Side-chain replacements in a minibinder against TonB

The target is the protein TonB from Gammaproteobacteria. Its site comprises an exposed β-strand edge, an adjoining hydrophobic surface and several loops bearing charged residues.

Target sequence: MNKSNLLVVSALFALSACSTVNQTVVTESLDLVGNKEAVEKYWVVERKVAPEYPLAAGKNGISGCVEFKLLIDGDGKPQNLTVIKSFPGSTFNKKAYEAMRKWQWTPAASNTQKQPVLTTIQLDFTTQKSVNHAEAYAACKI

Starting minibinder, 64 residues: QVEEIIARFLRRLRSRPSYRDVEVLRIEVSLDDDTLTIRFRVRGGDIVLRLKDDDEDVFVRARV

Modelled complex:
């Protein structure tokens, strides 16, 4: 072993000390349900996939909505998509889910920890020929 | 033509109470597999109109 190896070991120790100091990764979710303004401080929508309109609902003049509760995970992907409101019945649930699962977020600049958050998103399905306008307005505000 | 479709759709949209004051920030048009997609960038989410076989009567919105 030569003296140049001792200097390399000292340099590697300094670099190893810097490189082995890991920040604690935040894994717990932050509940921002009902606080959409706060969600924007953590996550910015990167890709919005619009749902398809169910053919039968469109033909029959049916308007409605689906609201999901979801986790935006540390990779900006939607997790635990749960329907918390839907109208009428489950008419729009399948098409809404097929779109929502493809959404993507990117961390906001201040979200250096990639903090996972809980939030809600409502998808509205509207037809101009609506035969259920009053009910859809009452349930979905469309 | 697309401009006429947009103008007609926005006129009908704004006649609805929930959309009366909608401010369109940007309009994006794309065509894929005979489906014309018109995306209206608005405050609080996008409104998406998809036209296959020239059906202007249905649209979707995400409230983020």
């Amino acid at each position: 072993m030569n003296k140049s190896n001792l200097l390399v070991v000292s340099a590697l120790f300094a670099l190893s000390a810097c490189s082995t100091v890991n920040q604690t990764v935040v894994t717990e979710s932050l509940d921002l349900v009902g606080n959409k303004e706060a969600v924007e401080k953590y996550w910015v929508v990167e890709r919005k996939v619009a749902p398809e309109y169910p053919l039968a609902a469109g033909k029959n003049g049916i308007s409605g909505c689906v609201e999901f509760k979801l986790l935006i995970d540390g990779d900006g992907k939607p997790q635990n998509l749960t329907v918390i409101k839907s109208f009428p019945g489950s008419t729009f649930n399948k098409k809404a889910y097929e779109a929502m699962r493809k959404w993507q977020w990117t961390p906001a600049a201040s979200n250096t920890q990639k903090q996972p958050v809980l939030t809600t998103i409502q998808l509205d399905f509207t037809t101009q020929k609506s035969v259920n306008h009053a009910e859809a307005y009452a349930a979905c505000k469309i | 033509q697309v401009e006429e479709i947009i103008a007609r759709f926005l006129r009908r949209l704004r006649s609805r109470p929930s959309y009366r004051d909608v401010e369109v920030l940007r309009i994006e048009v794309s065509l894929d597999d005979d489906t014309l997609t018109i995306r209206f960038r608005v405050r609080g989410g996008d409104i998406v109109l998809r036209l296959k076989d020239d059906d202007e009567d249905v649209f979707v919105r995400a409230r983020v």

All structures and binding effects described here are computed rather than measured, and may be mistaken.

In the starting design, which is the first lead, the binder's fourth strand pairs with the backbone of TonB Gln122, Asp124 and Thr126. Binder Val58, Val60, Ala62 and Val64 face a surface that includes TonB Pro51, Tyr53, Trp103 and Phe125. Each mutant is made from the current lead and compared with it.

1. When Val58→Phe/Arg61→Lys is modeled, the complex is greatly destabilized. Val58 rests against TonB Tyr53 and Thr127, while Arg61 pairs with the target strand. The mutant cannot be placed reliably, leaving the cause unresolved.

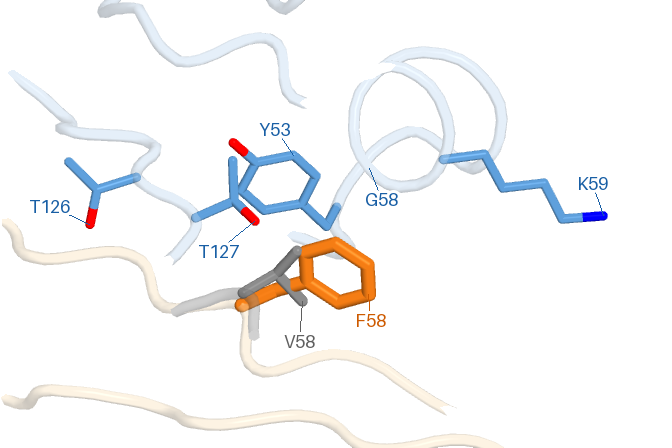
Val58→Phe near TonB Tyr53 and Thr127, with the old side chain gray, the new one orange and target residues blue. The close-ups each come from a single predicted structure, whose polar contacts are dashed; only those that persist from model to model count as bonds in the text.

2. With Arg63→Asn/Val64→Asn, predicted binding gets much worse, and no dependable arrangement emerges. Asparagine probably replaces neither the salt bridge from Arg63 to TonB Asp124 nor the nonpolar contact of Val64 with TonB Trp103.

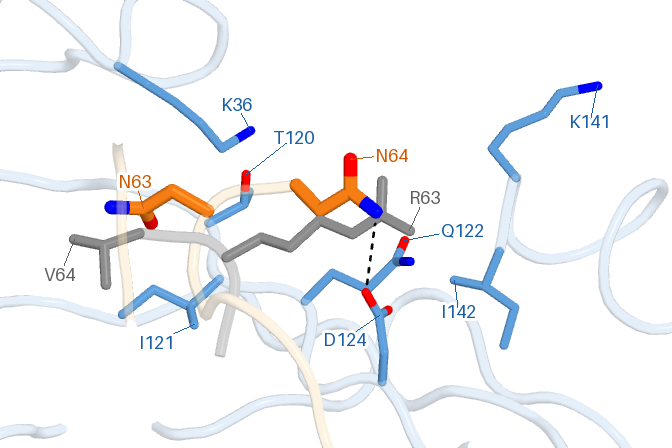
Arg63→Asn/Val64→Asn near TonB Gln122 and Asp124.

3. The computed verdict on Arg50→Met/Asp57→Ser/Arg63→Ile/Val64→Lys is strongly detrimental. The first three replacements remove charges that pair with TonB Glu52, Lys129 and Asp124, respectively. Their joint loss may explain why the model finds no convincing complex.

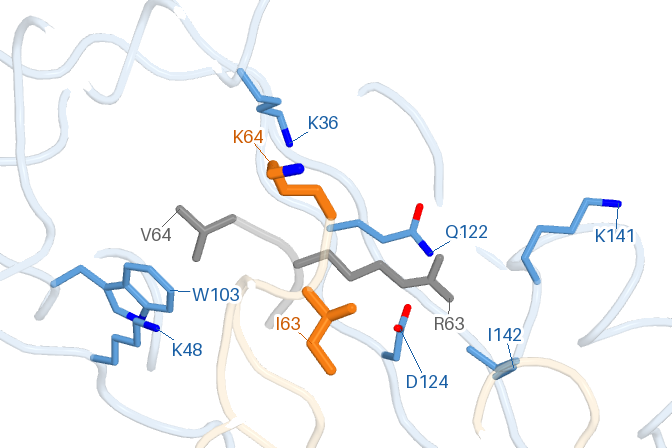
Arg63→Ile/Val64→Lys, laid onto the earlier design's pose, near TonB Trp103 and Asp124.

4. Owing to Val58→Lys/Val64→Tyr, the predicted interaction is greatly reinforced. Lys58 keeps contact with TonB Tyr53 and exchanges the target's Thr127 for its Gly58. Where valine meets only TonB Trp103, Tyr64 also reaches the target's Val45, Ile121 and Lys48, hydrogen-bonding to the last. A ring with a polar tip plausibly suits this mixed surface, although neither replacement is tested alone. Both are carried forward.

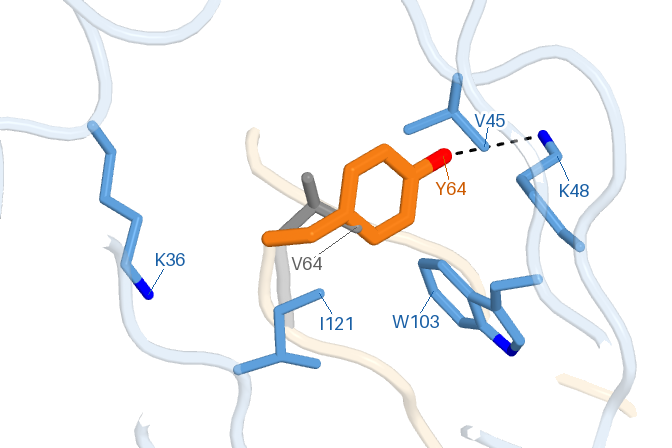
Val64→Tyr among TonB Val45, Lys48, Trp103 and Ile121.

5. Modeling Arg50→Gln/Arg63→Gln yields a destabilized complex. The arginines form salt bridges with TonB Glu52 and Asp124 and hydrogen-bond to nearby loop backbone. Gln50 only grazes the target, and Gln63 offers Asp124 a neutral hydrogen bond, apparently an incomplete substitute.

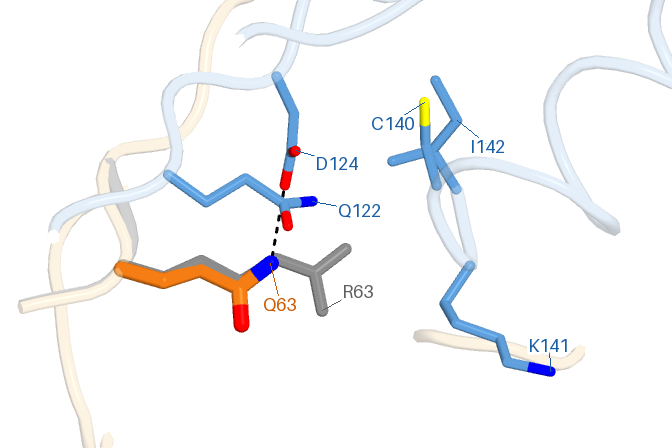
Arg63→Gln near TonB Asp124, Cys140 and Lys141.

6. For Ser18→Lys/Val60→Trp, predicted binding becomes far worse. Lys18 gains contact with TonB Lys141 and Ile142, and Trp60 spreads toward the target's Trp103 while leaving its Phe125. However, binder Tyr19, Asp46 and Val48 lose their packing, suggesting that the added bulk displaces neighbors.

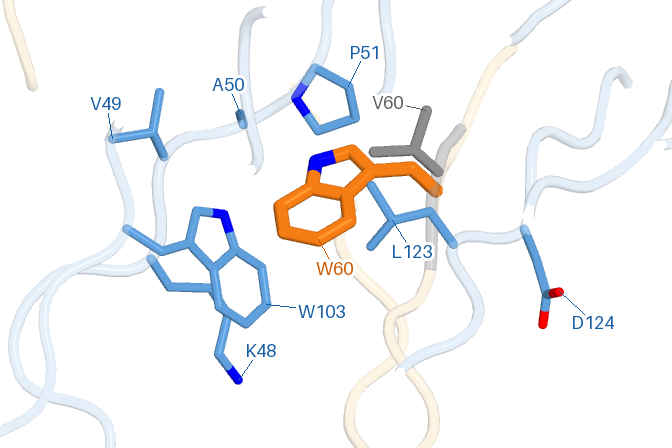
Val60→Trp near TonB Pro51, Trp103 and Leu123.

7. Asp21→Asn/Asp57→Phe/Lys58→Pro/Arg61→Tyr is predicted to be highly detrimental. Position 57 loses its backbone bond to TonB Gln128 and its salt bridge to TonB Lys129, while contacts at 21 and 61 are unchanged. Proline, which loses TonB Gly58, may distort the start of the pairing strand.

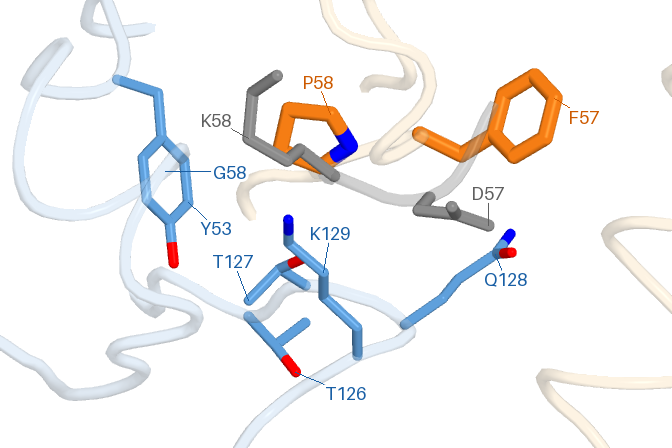
Asp57→Phe/Lys58→Pro near TonB Tyr53, Gln128 and Lys129.

8. Through Arg16→Glu/Arg63→Val, the modeled interaction is severely undermined. Val63 preserves strand pairing but gives up arginine's bonds to TonB Asp124, Cys140 and Lys141, with nothing gained in return. Position 16 is peripheral, though its charge reversal may contribute.

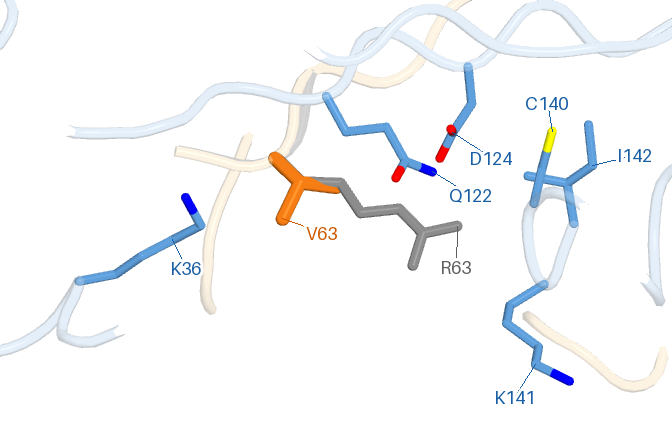
Arg63→Val near TonB Gln122, Asp124 and Lys141.

9. When Arg16→Ala/Arg63→Ala is modeled, the complex is sharply destabilized and its geometry becomes uncertain. No charge is reversed here, which again suggests a cost for uncompensated loss of arginine contacts.

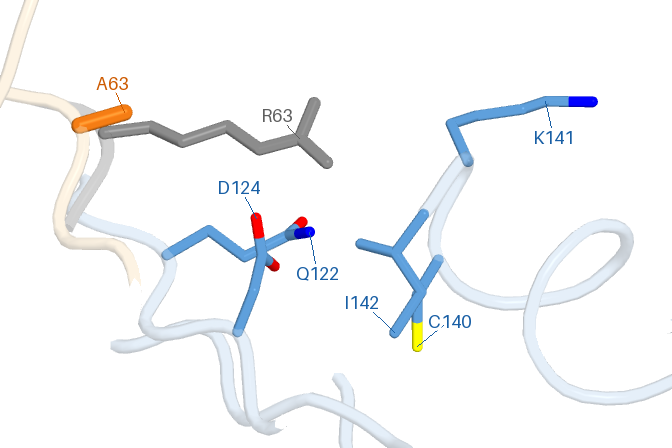
Arg63→Ala near TonB Asp124 and Cys140.

10. As for Leu13→Ile/Phe59→Ile/Ala62→Val/Tyr64→Ala, expected binding gets much worse. Alanine removes the ring lying against TonB Val45, Trp103 and Ile121. That is a likely cost, but without a trustworthy structure it cannot be separated from the other replacements.

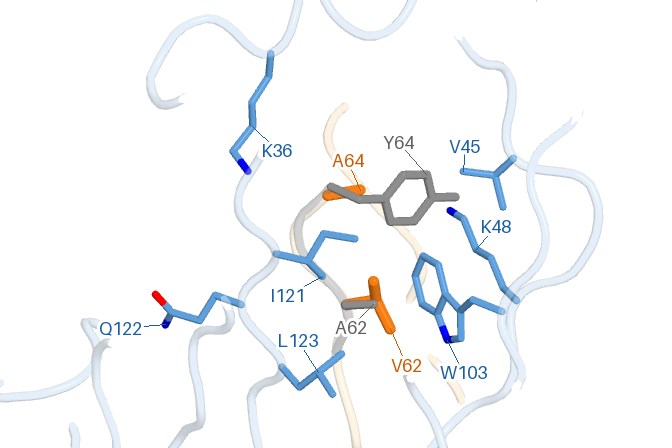
Ala62→Val/Tyr64→Ala near TonB Val45, Trp103 and Ile121.

11. The prediction for Leu13→Lys/Ala62→Thr is strongly unfavorable. Thr62 adds contact with TonB Leu123 but brings a hydroxyl to a hydrophobic surface, and binder Arg50 loses its bond to TonB Pro51. Leu13 scarcely meets the target, so lysine there might instead disturb the binder's fold.

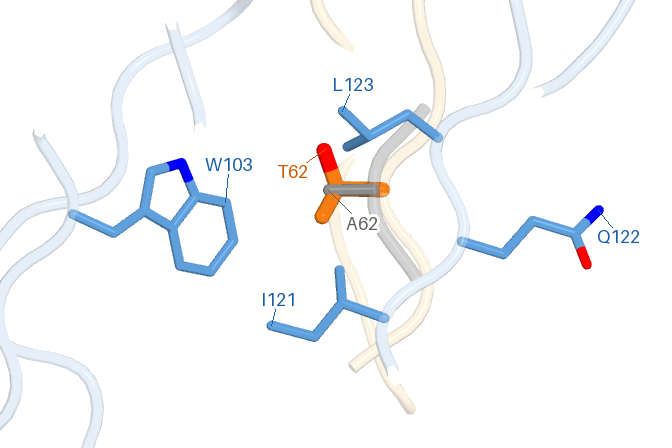
Ala62→Thr beside TonB Trp103 and Leu123.

12. Because of Glu56→Leu/Phe59→Leu, the computed interaction is greatly weakened. Leu59 retains phenylalanine's contacts with TonB Thr126, and position 56 stays marginal. Binder Tyr19 parts from TonB Ile142, but the contacts hardly explain so large an effect.

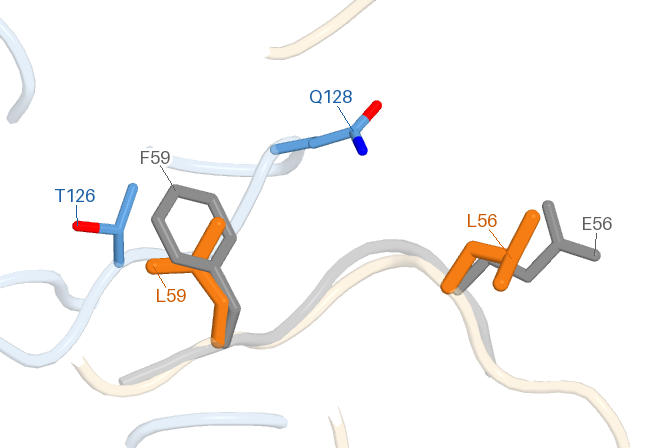
Glu56→Leu/Phe59→Leu near TonB Thr126 and Gln128.

13. Modeling Pro17→Glu/Asp57→Phe/Ala62→Ile/Arg63→Leu yields a stabilized complex. Glu17 gains a hydrogen bond to TonB Tyr137, and Ile62 extends from the target's Trp103 to its Ala50 and Leu123. Phe57 and Leu63 lose salt bridges but keep their backbone pairing. Binder Arg61 now takes over the bonds to TonB Asp124 and Lys141, which may explain why losing Arg63 is tolerated here. All four replacements enter the current lead.

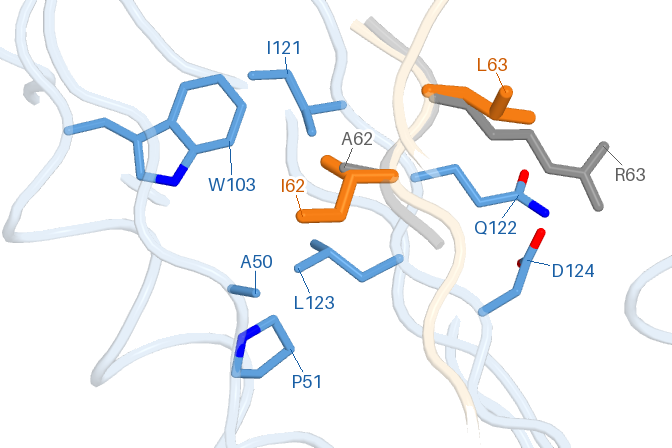
Ala62→Ile/Arg63→Leu near TonB Ala50, Trp103, Leu123 and Asp124.

14. With Arg12→Ala/Arg16→Gln/Arg61→Phe/Leu63→Gly, predicted binding falls steeply. The arginines' side-chain bonds to TonB Gln128, His133, Asp124 and Lys141 disappear. Flexible glycine may also loosen the strand's end, since pairing with TonB Gln122 lapses and binder Tyr64 leaves TonB Trp103.

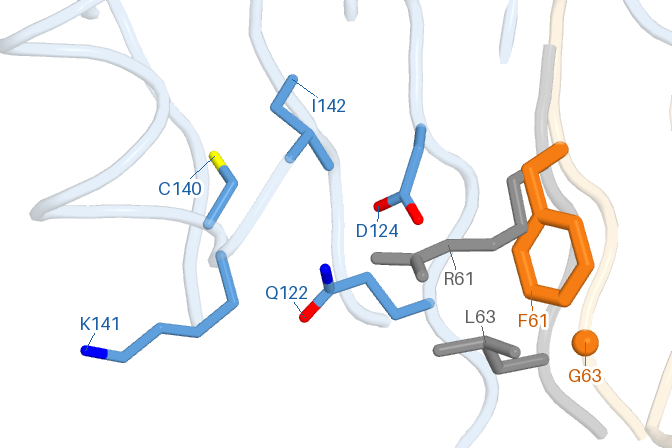
Arg61→Phe/Leu63→Gly near TonB Gln122, Asp124 and Lys141.

15. The computed verdict on Glu17→Ile/Ser18→Arg/Arg50→Asn/Ile62→Leu is highly detrimental. In the current lead, Glu17 and Ser18 hydrogen-bond to TonB's C-terminal segment, and Ile62 sits against its Trp103. Lost bonds or altered shape could matter, but the mutant has no credible placement to examine.

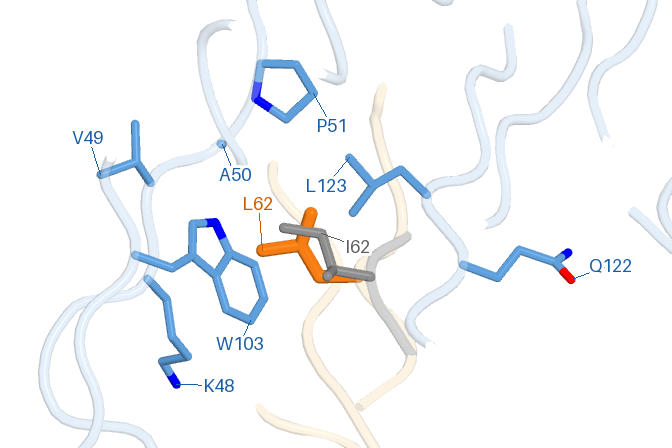
Ile62→Leu near TonB Ala50, Trp103 and Leu123.

16. Owing to Ser18→Gly/Tyr64→Asn, the predicted interaction is severely undermined. Glycine loses serine's bonds to the backbone of TonB Lys141 and Ile142. Small, polar asparagine abandons the patch around TonB Trp103, so two separate anchors appear to fail together.

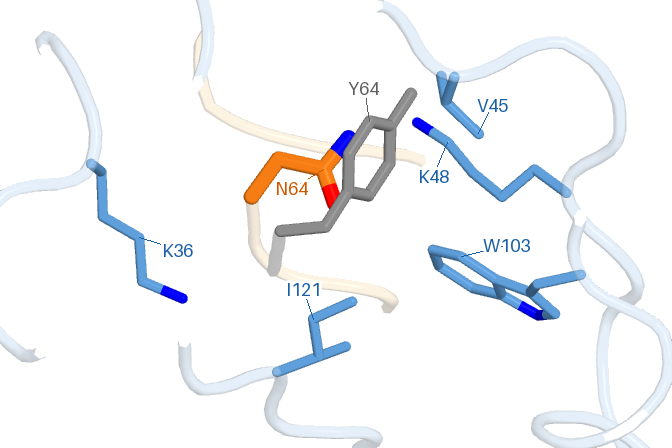
Tyr64→Asn near TonB Val45, Lys48 and Trp103.

17. When Glu17→Lys/Arg50→Asn is modeled, the stability of the complex is essentially unaffected. Lys17 still lies against TonB Tyr137 without the hydrogen bond, while Asn50 loses arginine's bonds to TonB Ala50, Pro51 and Glu52. These polar contacts seem dispensable in this background. The current lead is retained.

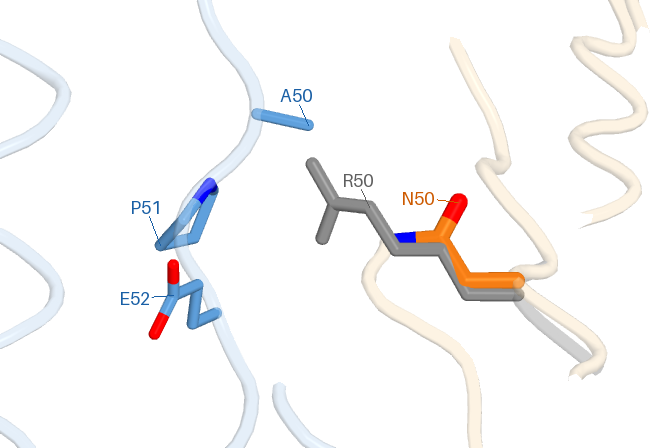
Arg50→Asn near TonB Ala50, Pro51 and Glu52.

18. In the case of Arg26→Gly/Val42→Ile, predicted binding gets better. Neither position contacts the target consistently, before or after. Binder Arg41 no longer lies close to TonB Lys48, so reduced repulsion is a possible indirect cause, although binder Arg39 sits near that lysine. Both replacements are kept.

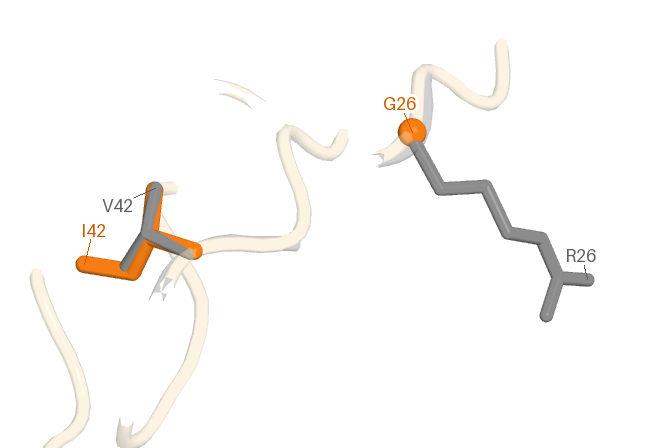
Arg26→Gly/Val42→Ile, with no target residue close enough to be drawn.

Mutant 18 is the best design overall, with a confidently modeled interface and far better predicted binding than the start. It carries Pro17→Glu/Arg26→Gly/Val42→Ile/Asp57→Phe/Val58→Lys/Ala62→Ile/Arg63→Leu/Val64→Tyr.

Final sequence: QVEEIIARFLRRLRSRESYRDVEVLGIEVSLDDDTLTIRFRIRGGDIVLRLKDDDEFKFVRILY

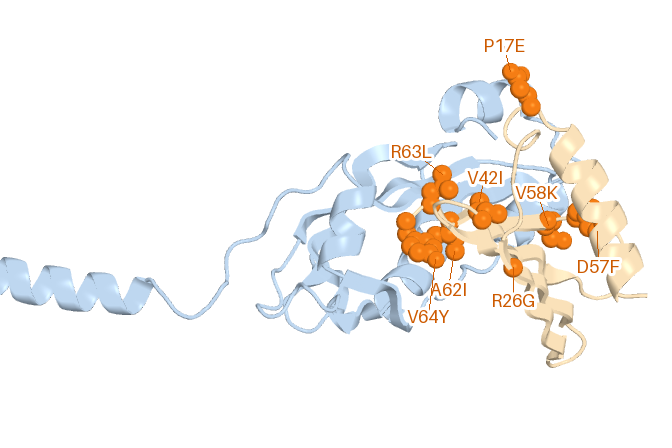
The final complex, with TonB pale blue, the binder pale orange and side chains that differ from the start as orange spheres.

The predictions favor a binder whose residues 57, 59, 61 and 63 maintain backbone pairing along TonB from Gln128 to Gln122. On the strand's hydrophobic face, they favor a compact valine at 60, isoleucine at 62 against TonB Trp103 and Leu123, and tyrosine at 64 reaching TonB Val45, Lys48 and Ile121. Lysine suits position 58 beside TonB Tyr53. On the opposite face, the preferred designs keep Phe59 and an arginine, at either 61 or 63, that links TonB Asp124 to the backbone of its Lys141. A small hydrogen-bonding serine at binder position 18 engages the same target loop.

The predictions disfavor proline or glycine in the pairing strand, great bulk at 60, a polar residue at 62, a small residue at 64, and leaving TonB Asp124 without a positive partner. Positive charge near TonB Lys48 may also be best limited. Because every mutant combines replacements, each of these preferences remains an inference.